The target was the DUF1493 domain-containing protein from Gammaproteobacteria, and the binder was a nanobody. The site posed a mixed chemical problem. Its helices carry a row of acids, Asp39, Glu43, Glu46, Glu50 and Glu62, with Glu68 in a nearby loop. Among them sits an oily surface made of Trp42, Leu45, Leu56, Leu59 and Phe61. A binder therefore had to answer negative charge and bury greasy side chains within the same small footprint.

Every structure and every outcome below is a prediction model's reading of the interface; none was measured in a laboratory. Residues are numbered sequentially along each chain.

Target sequence: MNPVTKQEVEAIFLKQTGLRPEELFPSSRLEQDCGITGDDAWELLEAIQEKFGTDLSDLDFELYFHGEAEGLLSRLLNRSREKHRLAFPVTVNHLFQVVEKGKWFAPPKVRKI

Starting binder: QVQLVESGGGVVQTGDSLMLSCTVSGHISSIFLMGWFRQTPRKQREFVAAIRRSSGRTIYGNSVKGRFTVSRDNAKNMVYLRMNSLKPEDTAVYFCAVLTKPTFRYEVASEYDYWGQGTQVTVSS

Backbone model:
């Protein structure tokens, strides 16, 4: 990835999340580690689309992030979605790759060792 | 499960302003985006603007950016479209629509789950 583009993605991430730079690791999972979900996750992705023109039309948002209105009961009733979110986490590094590619693609499945 | 009723359309002159209203009822907790589309004869519905029910963040189509403002009043379950500096090419039937699932395909009319019946806006030269 172009170093200037990487810096721009990092700047958006830090601005939208309020995290310090030392808290931003490539392996950090946006929802599971950083607590970025619902409207926060949507706004981060929206800012990326606006800045870079990244094509997010193939992103099925609720497969990877909890919706803002999604409550505990809904999560219990939709256990396959909860399992999918844990198995296919969206990481900081994955967002860099999506920006670099210019379009959304699914993150890799996390394998247990 | 969501019902939408538009009002406020009419005939105006070039350069005028007009405000459209949309009353939203039913299962409003399921709403992700509340949007406006417009349609002229022989054309597909064009995305105009949308607002997120929860945050109030707005999205505008390129042809209306800077001239139109979408807003909402969640206490009254209302969505508004203020149209400034109207041009003859803004003449259309305007529809209120609701999107219940988050998607970045929010400019695609077929993604929207519920629609009003539309209100006519006519801009005379």
């Amino acid at each position: 990835m172009n170093p200037v583009t990487k810096q721009e993605v990092e700047a958006i991430f830090l601005k939208q999340t309020g995290l310090r730079p030392e808290e931003l690791f490539p392996s950090s999972r946006l929802e599971q580690d950083c607590g970025i979900t619902g409207d926060d996750a949507w706004e981060l992705l929206e800012a990326i689309q606006e800045k870079f023109g990244t094509d997010l039309s193939d992103l099925d948002f609720e497969l990877y992030f909890h919706g803002e209105a999604e409550g505990l009961l809904s999560r219990l009733l939709n256990r396959s979605r909860e399992k999918h979110r844990l198995a296919f986490p969206v990481t900081v590094n994955h967002l860099f790759q999506v920006v670099e590619k210019g379009k959304w693609f699914a993150p890799p499945k996390v394998r247990k060792i | 499960q969501v019902q939408l009723v538009e009002s406020g359309g009419g005939v105006v002159q070039t350069g005028d302003s007009l405000m459209l209203s949309c009353t939203v009822s039913g299962h409003i907790s399921s709403i992700f985006l509340m949007g406006w589309f417009r349609q002229t004869p022989r054309k597909q519905r064009e995305f105009v603007a949308a607002i997120r029910r929860s945050s109030g963040r707005t999205i505008y189509g390129n042809s209306v950016k800077g001239r139109f403002t979408v807003s909402r009043d969640n206490a009254k379950n209302m969505v508004y479209l203020r149209m400034n500096s109207l041009k003859p090419e803004d003449t259309a039937v305007y529809f209120c629509a609701v999107l219940t699932k988050p998607t970045f395909r929010y400019e695609v009319a077929s993604e929207y789950d519920y629609w009003g019946q539309g209100t006519q806006v006519t801009v005379s030269s």

In the starting model, the binder's Arg52, Ser54 and Arg57 faced the target's acids, while Phe32, Pro102, Phe104 and Tyr106 lay against Trp42. Each trial was compared with the working design, meaning the best version so far.

## Trial 1: p.Phe32Lys + p.Ser54Arg

With p.Phe32Lys + p.Ser54Arg, this binder was predicted to grip the target far worse, so the working design stayed as it was. Phe32, in the first loop, had rested on the target's Trp42, and Ser54, in the second, had hydrogen-bonded to Asp39. The model could not place either new side chain reliably. One possible reason is charge crowding, since both replacements added a positive charge near the binder's own Arg52.

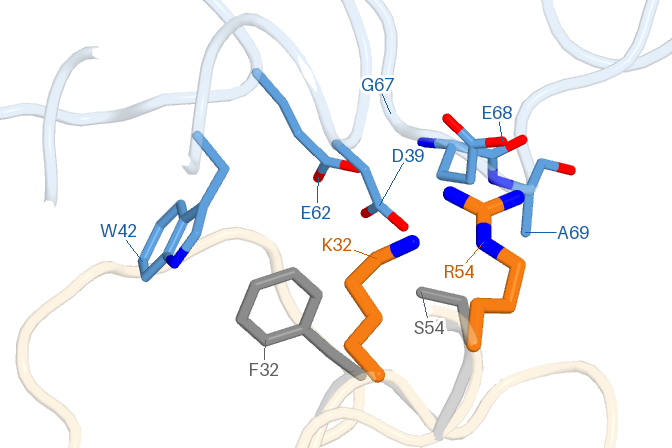
p.Phe32Lys + p.Ser54Arg laid onto the earlier design's pose, with the old side chains in gray, the new ones in orange and target residues including Asp39, Trp42 and Glu68 in blue. The close-ups each come from a single predicted structure, whose polar contacts are dashed; the description keeps to bonds found in a majority of the models.

## Trial 2: p.Ser55Val + p.Phe104Glu

Honestly, the p.Ser55Val + p.Phe104Glu mutant looked like a large step backward in the prediction, and it was not carried forward. Ser55 had made only slight contact with the target's Asp39 and Glu43. Phe104, in the third loop, had been buried against Trp42, Leu45, Glu46, Leu56 and Leu59. No dependable arrangement emerged for the new pair. Glu104 probably suited this spot badly, as it would put a negative charge among oily residues and close to the target's Glu46.

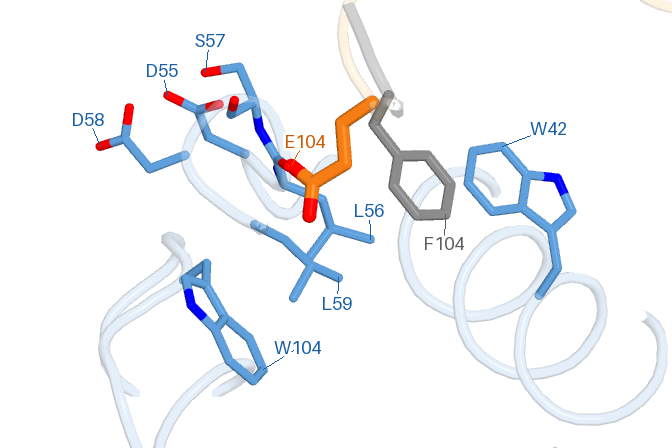
p.Phe104Glu laid onto the earlier design's pose, near the target's Trp42, Leu56 and Leu59.

## Trial 3: p.Phe32Met + p.Tyr106Val

The predicted verdict on p.Phe32Met + p.Tyr106Val was strongly reduced binding, and the working design was kept. Phe32 and Tyr106 had both packed against the target's Trp42, and Tyr106 had also hydrogen-bonded to Gln49. The modelled interface became too uncertain to read. Valine's side chain cannot form hydrogen bonds, so the lost link to Gln49 may have contributed, though the two replacements were not separated.

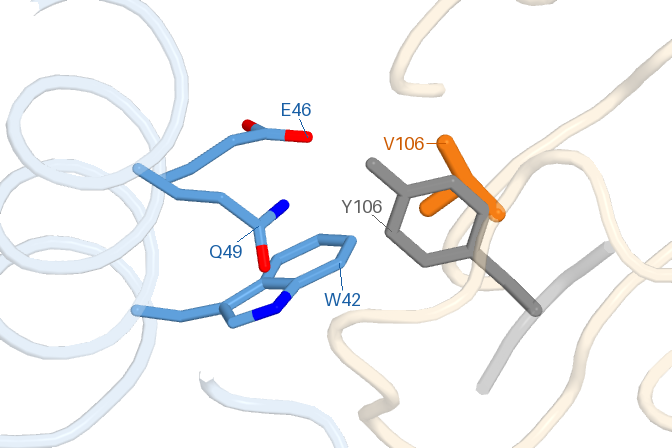
p.Tyr106Val beside the target's Trp42, Glu46 and Gln49.

## Trial 4: p.Ser55Tyr + p.Pro102Ile

Provided p.Ser55Tyr + p.Pro102Ile was present, the binder's hold on the target was predicted to tighten, a plain gain. Both replacements entered the working design. Tyr55 found no lasting contact of its own. Ile102 kept Pro102's packing on the target's Trp42 and Phe61 but gave up Glu62. Nearby, Thr103 gained a backbone hydrogen bond to Trp42, and Tyr106 now packed on and hydrogen-bonded to Glu46. Oily Ile102 plausibly suited Trp42 and Phe61, but the pair was tested together and neither replacement can take the credit.

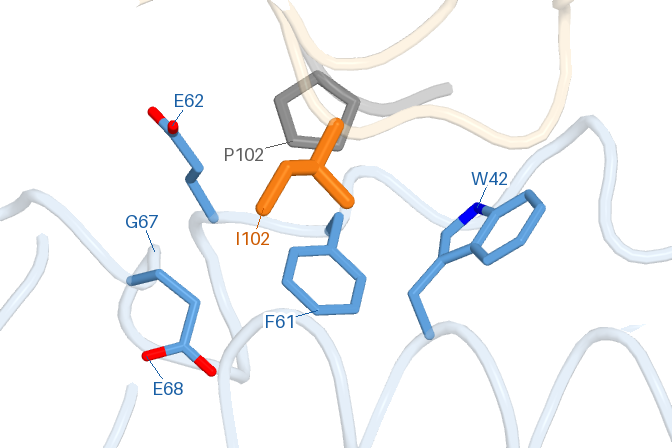
p.Pro102Ile in the third loop, facing the target's Trp42, Phe61 and Glu62.

## Trial 5: p.Phe32Lys + p.Ile102Tyr

With p.Phe32Lys + p.Ile102Tyr, this binder was predicted to grip the target far worse, and the working design did not change. The new residues themselves looked well placed. Lys32 formed a salt bridge with the target's Asp39 and still packed on Trp42, while Tyr102 hydrogen-bonded to Asp39 and to the backbone of Glu68. Elsewhere, the binder's Arg57 lost its salt bridges with Glu43 and Glu50, and Thr103 lost its backbone bond to Trp42. Lys32 and Arg52 may have crowded each other, two positive charges sharing Asp39.

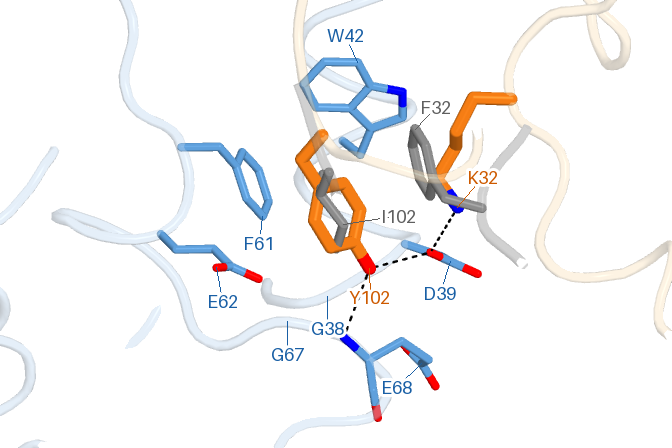
p.Phe32Lys + p.Ile102Tyr around the target's Asp39, Trp42, Phe61 and Glu68.

## Trial 6: p.Arg52Asn + p.Ile102Tyr

Honestly, the p.Arg52Asn + p.Ile102Tyr mutant looked like a plain step backward in the prediction, and it was set aside. Arg52 had made salt bridges with the target's Asp39 and Glu43 and packed on Trp42; Asn52 scarcely met either acid. Tyr102 packed more broadly than Ile102 had, reaching Gly38 and Gly67, and hydrogen-bonded to Asp39. Ser54 also regained a hydrogen bond to Asp39. With gains and losses on both sides, the contacts do not settle why the pair fell short.

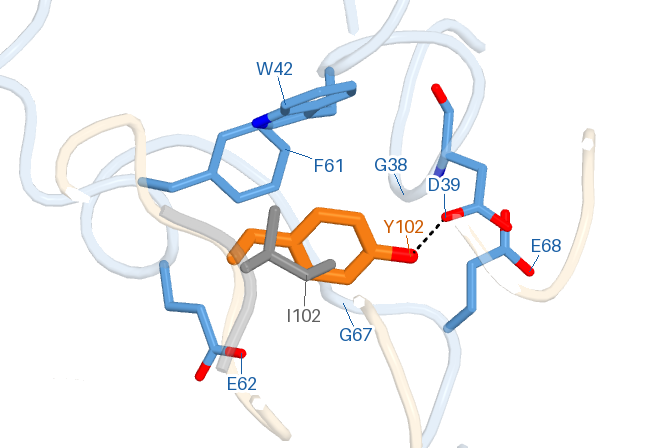
p.Ile102Tyr near the target's Gly38, Asp39, Trp42 and Phe61.

## Trial 7: p.Thr103Gln + p.Phe104Leu

The predicted verdict on p.Thr103Gln + p.Phe104Leu was strongly reduced binding, so neither replacement was kept. Gln103 preserved the backbone hydrogen bond to the target's Trp42. Leu104 still touched Trp42, Leu45, Glu46 and Leu56 but no longer reached Leu59. A new salt bridge between the binder's Arg57 and Glu46 did not rescue the design. The smaller, non-aromatic leucine probably filled the oily pocket less well than phenylalanine.

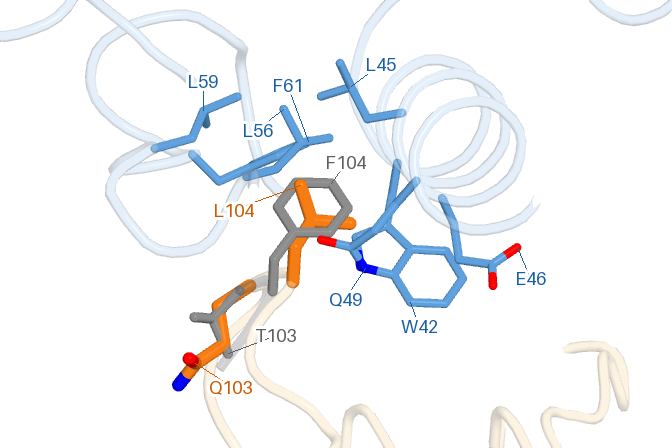
p.Thr103Gln + p.Phe104Leu against the target's Trp42, Leu45, Leu56 and Leu59.

## Trial 8: p.Ile59Pro + p.Phe104Tyr

Provided p.Ile59Pro + p.Phe104Tyr was present, the binder's hold was predicted to loosen severely, and the working design stood. Ile59, at the end of the second loop, had only grazed the target's Trp42, whereas Phe104 sat deep in the oily patch. The model gave no trustworthy position for either new residue. Tyrosine keeps the aromatic ring but adds a polar hydroxyl, which may have been unwelcome among the leucines; Pro59 could also have contributed.

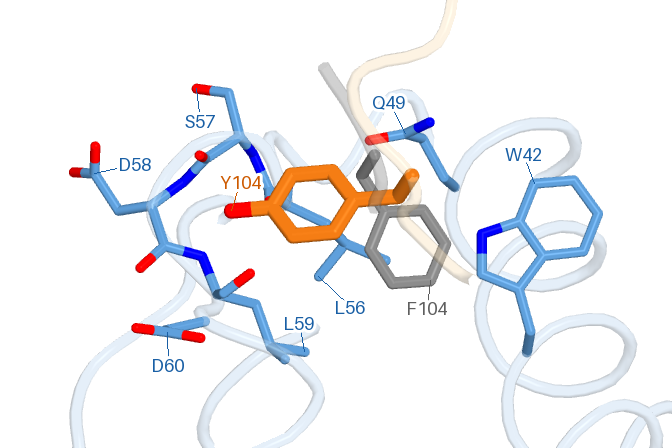
p.Phe104Tyr laid onto the earlier design's pose, near the target's Trp42, Leu56 and Leu59.

## Trial 9: p.Thr103Leu + p.Phe104Met

With p.Thr103Leu + p.Phe104Met, this binder was predicted to grip the target far worse, and the pair was dropped. Leu103 kept the backbone bond to the target's Trp42, which does not depend on the side chain. Met104 held Trp42, Leu45, Glu46 and Leu56 but lost Leu59. New salt bridges joined the binder's Arg57 to Glu46 and its Lys65 to Glu50. Methionine is oily but has no ring, so a poorer fill of the pocket is again a reasonable inference.

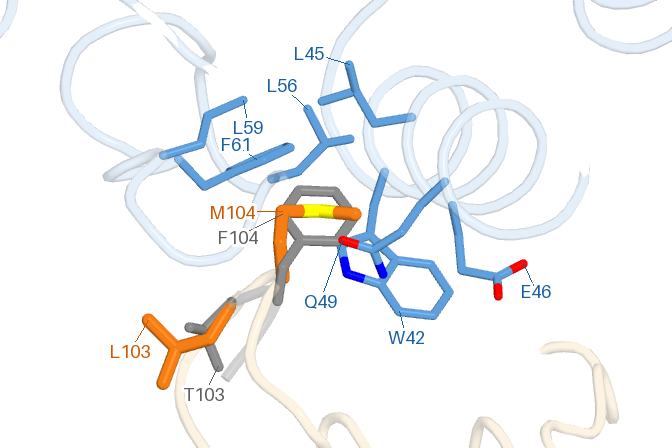
p.Thr103Leu + p.Phe104Met against the target's Trp42, Leu45, Leu56 and Leu59.

## Trial 10: p.Ile102Pro + p.Arg105Ala

Honestly, the p.Ile102Pro + p.Arg105Ala mutant looked like a large step backward in the prediction, and the working design kept Ile102 and Arg105. The direct contacts hardly changed: Pro102 packed on the target's Trp42, Phe61 and Glu62, and Ala105 still lay against Ser57. The losses came nearby. Arg52 left Trp42, Arg57 lost its salt bridge with Glu43, and Thr103 lost its backbone bond to Trp42. The weaker charge pairing with Glu43 may account for part of the drop.

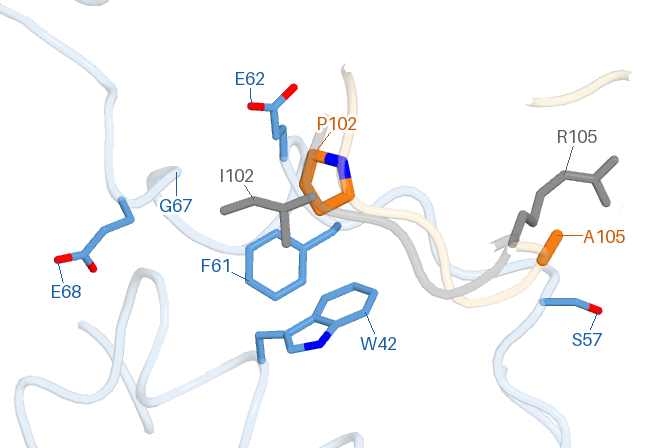
p.Ile102Pro + p.Arg105Ala near the target's Trp42, Ser57, Phe61 and Glu62.

## Trial 11: p.Arg52Pro + p.Tyr106Gly

The predicted verdict on p.Arg52Pro + p.Tyr106Gly was strongly reduced binding, and the working design was retained. Arg52 had paired with the target's Asp39 and Glu43, while Tyr106 had packed on Trp42 and Glu46 and hydrogen-bonded to Glu46 and Gln49. No reliable interface remained to inspect. Glycine has no side chain with which to replace Tyr106's contacts, a likely part of the loss.

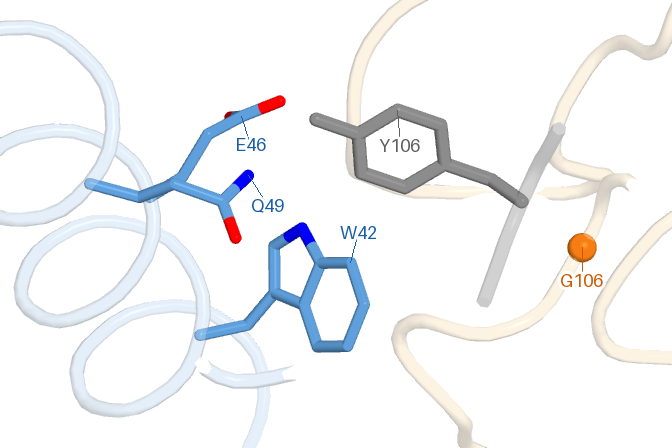
p.Tyr106Gly beside the target's Trp42, Glu46 and Gln49.

## Trial 12: p.Phe32His + p.Arg52Tyr

Provided p.Phe32His + p.Arg52Tyr was present, the binder's hold was predicted to loosen severely, and both replacements were left out. Phe32 had packed on the target's Trp42, and Arg52 had held Asp39 and Glu43 through salt bridges. Neither His32 nor Tyr52 could be positioned with confidence, so the contacts offer no explanation.

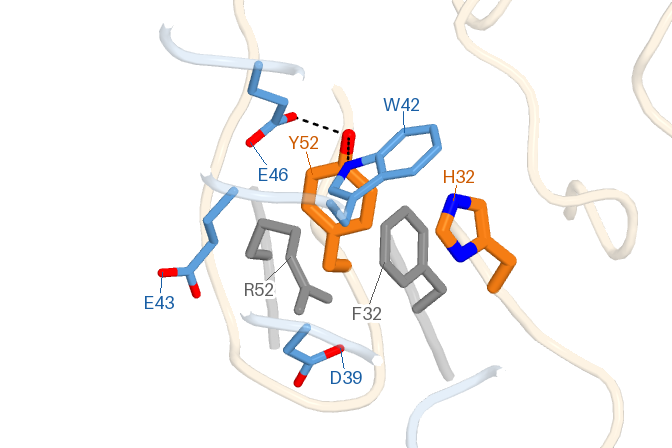
p.Phe32His + p.Arg52Tyr near the target's Asp39, Trp42, Glu43 and Glu46.

## Trial 13: p.Arg52Asn + p.Ser54Arg

With p.Arg52Asn + p.Ser54Arg, this binder was predicted to grip the target better, a plain gain, and both replacements joined the working design. Asn52 exchanged Arg52's salt bridges for a hydrogen bond to the target's Asp39. Arg54 packed on Asp39 and formed a salt bridge with Glu68, which Ser54 had not reached. Tyr55 also gained contact with Asp40, and Arg57 with Ala47. Moving the positive charge from position 52 to 54 may have spread the binder's charge more usefully over the acids.

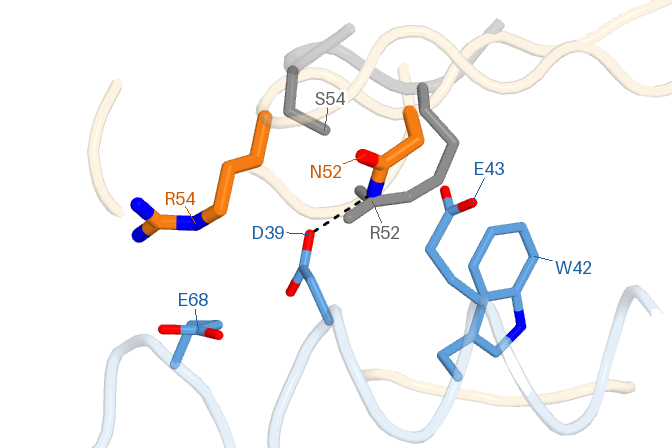
p.Arg52Asn + p.Ser54Arg around the target's Asp39, Trp42, Glu43 and Glu68.

## Trial 14: p.Arg54Ser + p.Lys101Arg

Honestly, the p.Arg54Ser + p.Lys101Arg mutant looked like a wash in the prediction, and the working design kept Arg54 and Lys101. Ser54 lost the salt bridge with the target's Glu68 but hydrogen-bonded to Asp39. Arg101 made no lasting contact, where Lys101 had packed on Glu62. Asn52 swapped its bond to Asp39 for packing on Trp42. The Glu68 salt bridge was perhaps not decisive, although Arg101 could have masked a cost.

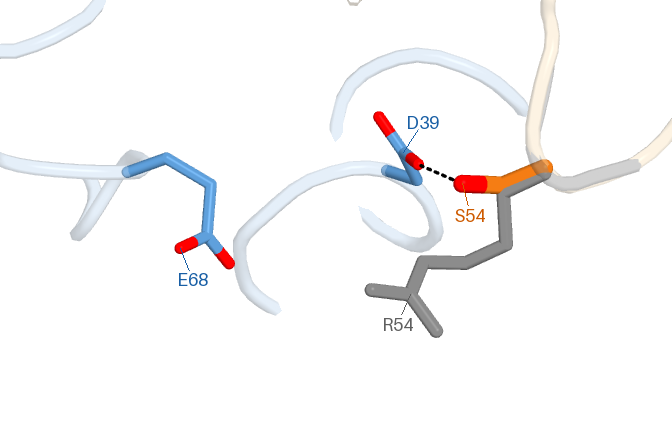
p.Arg54Ser near the target's Asp39 and Glu68.

## Trial 15: p.Phe32Lys + p.Ile102Tyr

The predicted verdict on p.Phe32Lys + p.Ile102Tyr was improved binding, a plain gain, and both replacements were carried forward. This was the pair from trial 5, now set beside Asn52 and Arg54. Lys32 again paired with the target's Asp39 while packing on Trp42. Tyr102 packed on Gly38, Trp42, Phe61 and Gly67 and hydrogen-bonded to Asp39 and the backbone of Glu68. Asn52 turned to Glu43 and Glu46, while Arg54 lost its packing on Asp39 and Glu68. With Arg52 gone, Lys32 may have met Asp39 without a crowding positive neighbor.

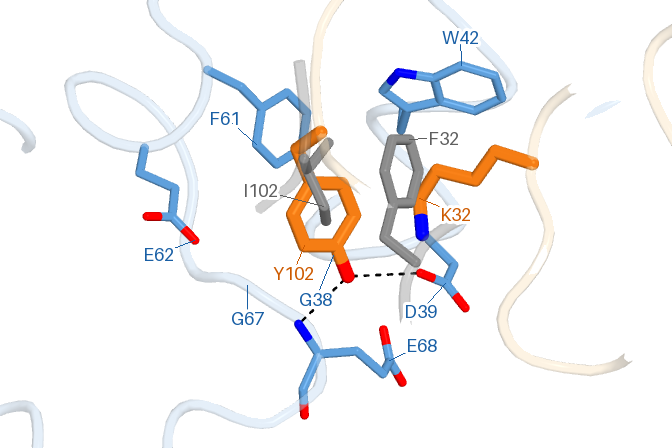
p.Phe32Lys + p.Ile102Tyr around the target's Gly38, Asp39, Trp42, Phe61 and Glu68.

## Trial 16: p.Leu33Tyr + p.Tyr102Val

Provided p.Leu33Tyr + p.Tyr102Val was present, the binder's hold was predicted to loosen severely, so the working design kept Leu33 and Tyr102. Tyr33 stayed on the target's Trp42 and added a hydrogen bond to Gln49. Val102 still packed on Asp39, Trp42 and Phe61 but lost Tyr102's hydrogen bonds to Asp39 and the backbone of Glu68. Arg54 swung to Glu43 and Glu46, while Asn52, Tyr55 and Arg57 each lost a contact with Glu43. Valine is smaller and has no polar group, which probably explains part of the fall.

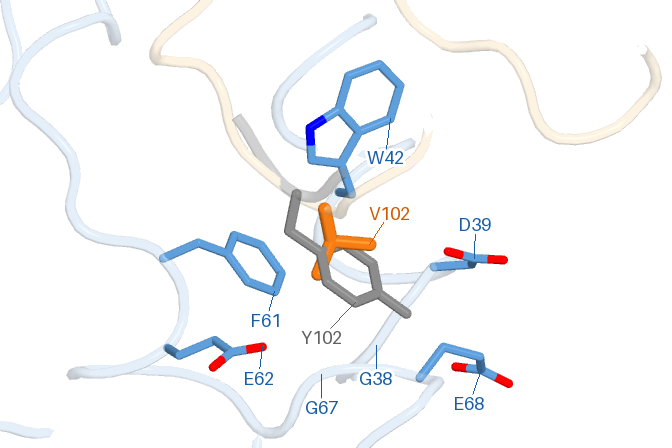
p.Tyr102Val near the target's Asp39, Trp42, Phe61 and Glu68.

## Trial 17: p.Asn52Arg + p.Tyr102Pro

With p.Asn52Arg + p.Tyr102Pro, this binder was predicted to grip the target far worse, and the working design was left unchanged. Asn52 had hydrogen-bonded to the target's Glu43 and Glu46, and Tyr102 had linked Asp39, Trp42, Phe61 and Glu68. The model lost any clear view of both positions. Arg52 would again have set a positive charge near Lys32, and proline cannot supply Tyr102's side-chain hydrogen bonds; either may have hurt.

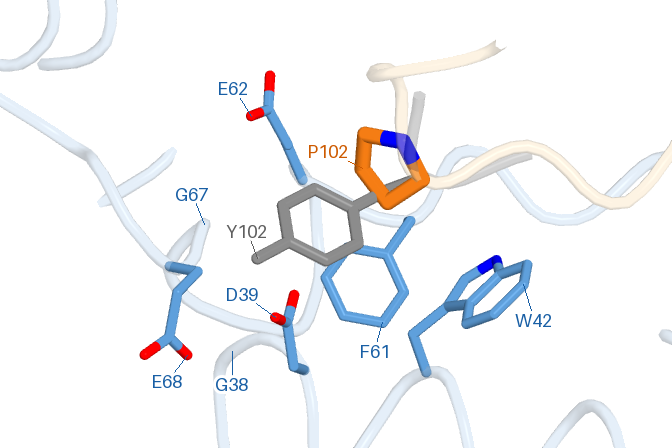
p.Tyr102Pro near the target's Asp39, Trp42, Phe61 and Glu68.

## The final design

The design from trial 15 remained the best overall. It was predicted to bind far better than the starting binder, through a confidently modelled interface. It differs from the start by p.Phe32Lys + p.Arg52Asn + p.Ser54Arg + p.Ser55Tyr + p.Pro102Tyr.

Final binder: QVQLVESGGGVVQTGDSLMLSCTVSGHISSIKLMGWFRQTPRKQREFVAAINRRYGRTIYGNSVKGRFTVSRDNAKNMVYLRMNSLKPEDTAVYFCAVLTKYTFRYEVASEYDYWGQGTQVTVSS

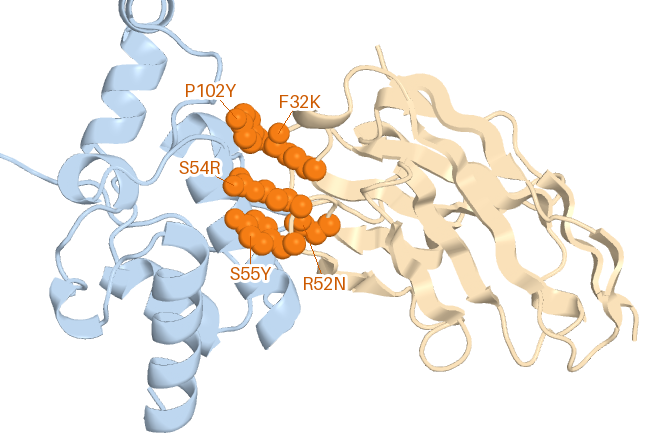
The whole final complex, with the target in pale blue, the binder in pale orange and the side chains that differ from the start as orange spheres.

## What this target wants from a binder

The predictions favor a binder that buries an aromatic residue in the oily patch and surrounds it with well-spaced polar and positive groups. Position 104 is the anchor. Phenylalanine fills the space around the target's Trp42, Leu45, Leu56 and Leu59, and Glu, Leu, Tyr and Met all fared far worse there, though always alongside a second replacement. Position 106 favors tyrosine over valine or glycine, with the same caution.

Position 102 favors tyrosine, which can pack on Trp42 and Phe61 while hydrogen-bonding to Asp39 and Glu68, but only in the right company. It accompanied losses beside Phe32 or Arg52, and a gain once Lys32, Asn52 and Arg54 were all present. Lysine at 32 likewise accompanied losses while Arg52 remained. Asparagine at 52 appears to suit Lys32 better, and crowding positive charges around Asp39 is best avoided.

Arg57 was never replaced, but its contacts with Glu43 and Glu46 in the final model argue for keeping a positive side chain there. Arg54 seems optional, since serine did about as well in the one direct comparison, itself a paired one. Tyr55 arrived with a gain and later touched Gln16 and Glu43, yet its own share is unknown. Thr103 contacts Trp42 through its backbone, and Gln and Leu preserved that bond, so its side chain may matter less than the shape of the loop.

The broader lesson is that a replacement should be judged with its neighbors. The same Lys32 and Tyr102 pair was predicted to hurt in one setting and help in another.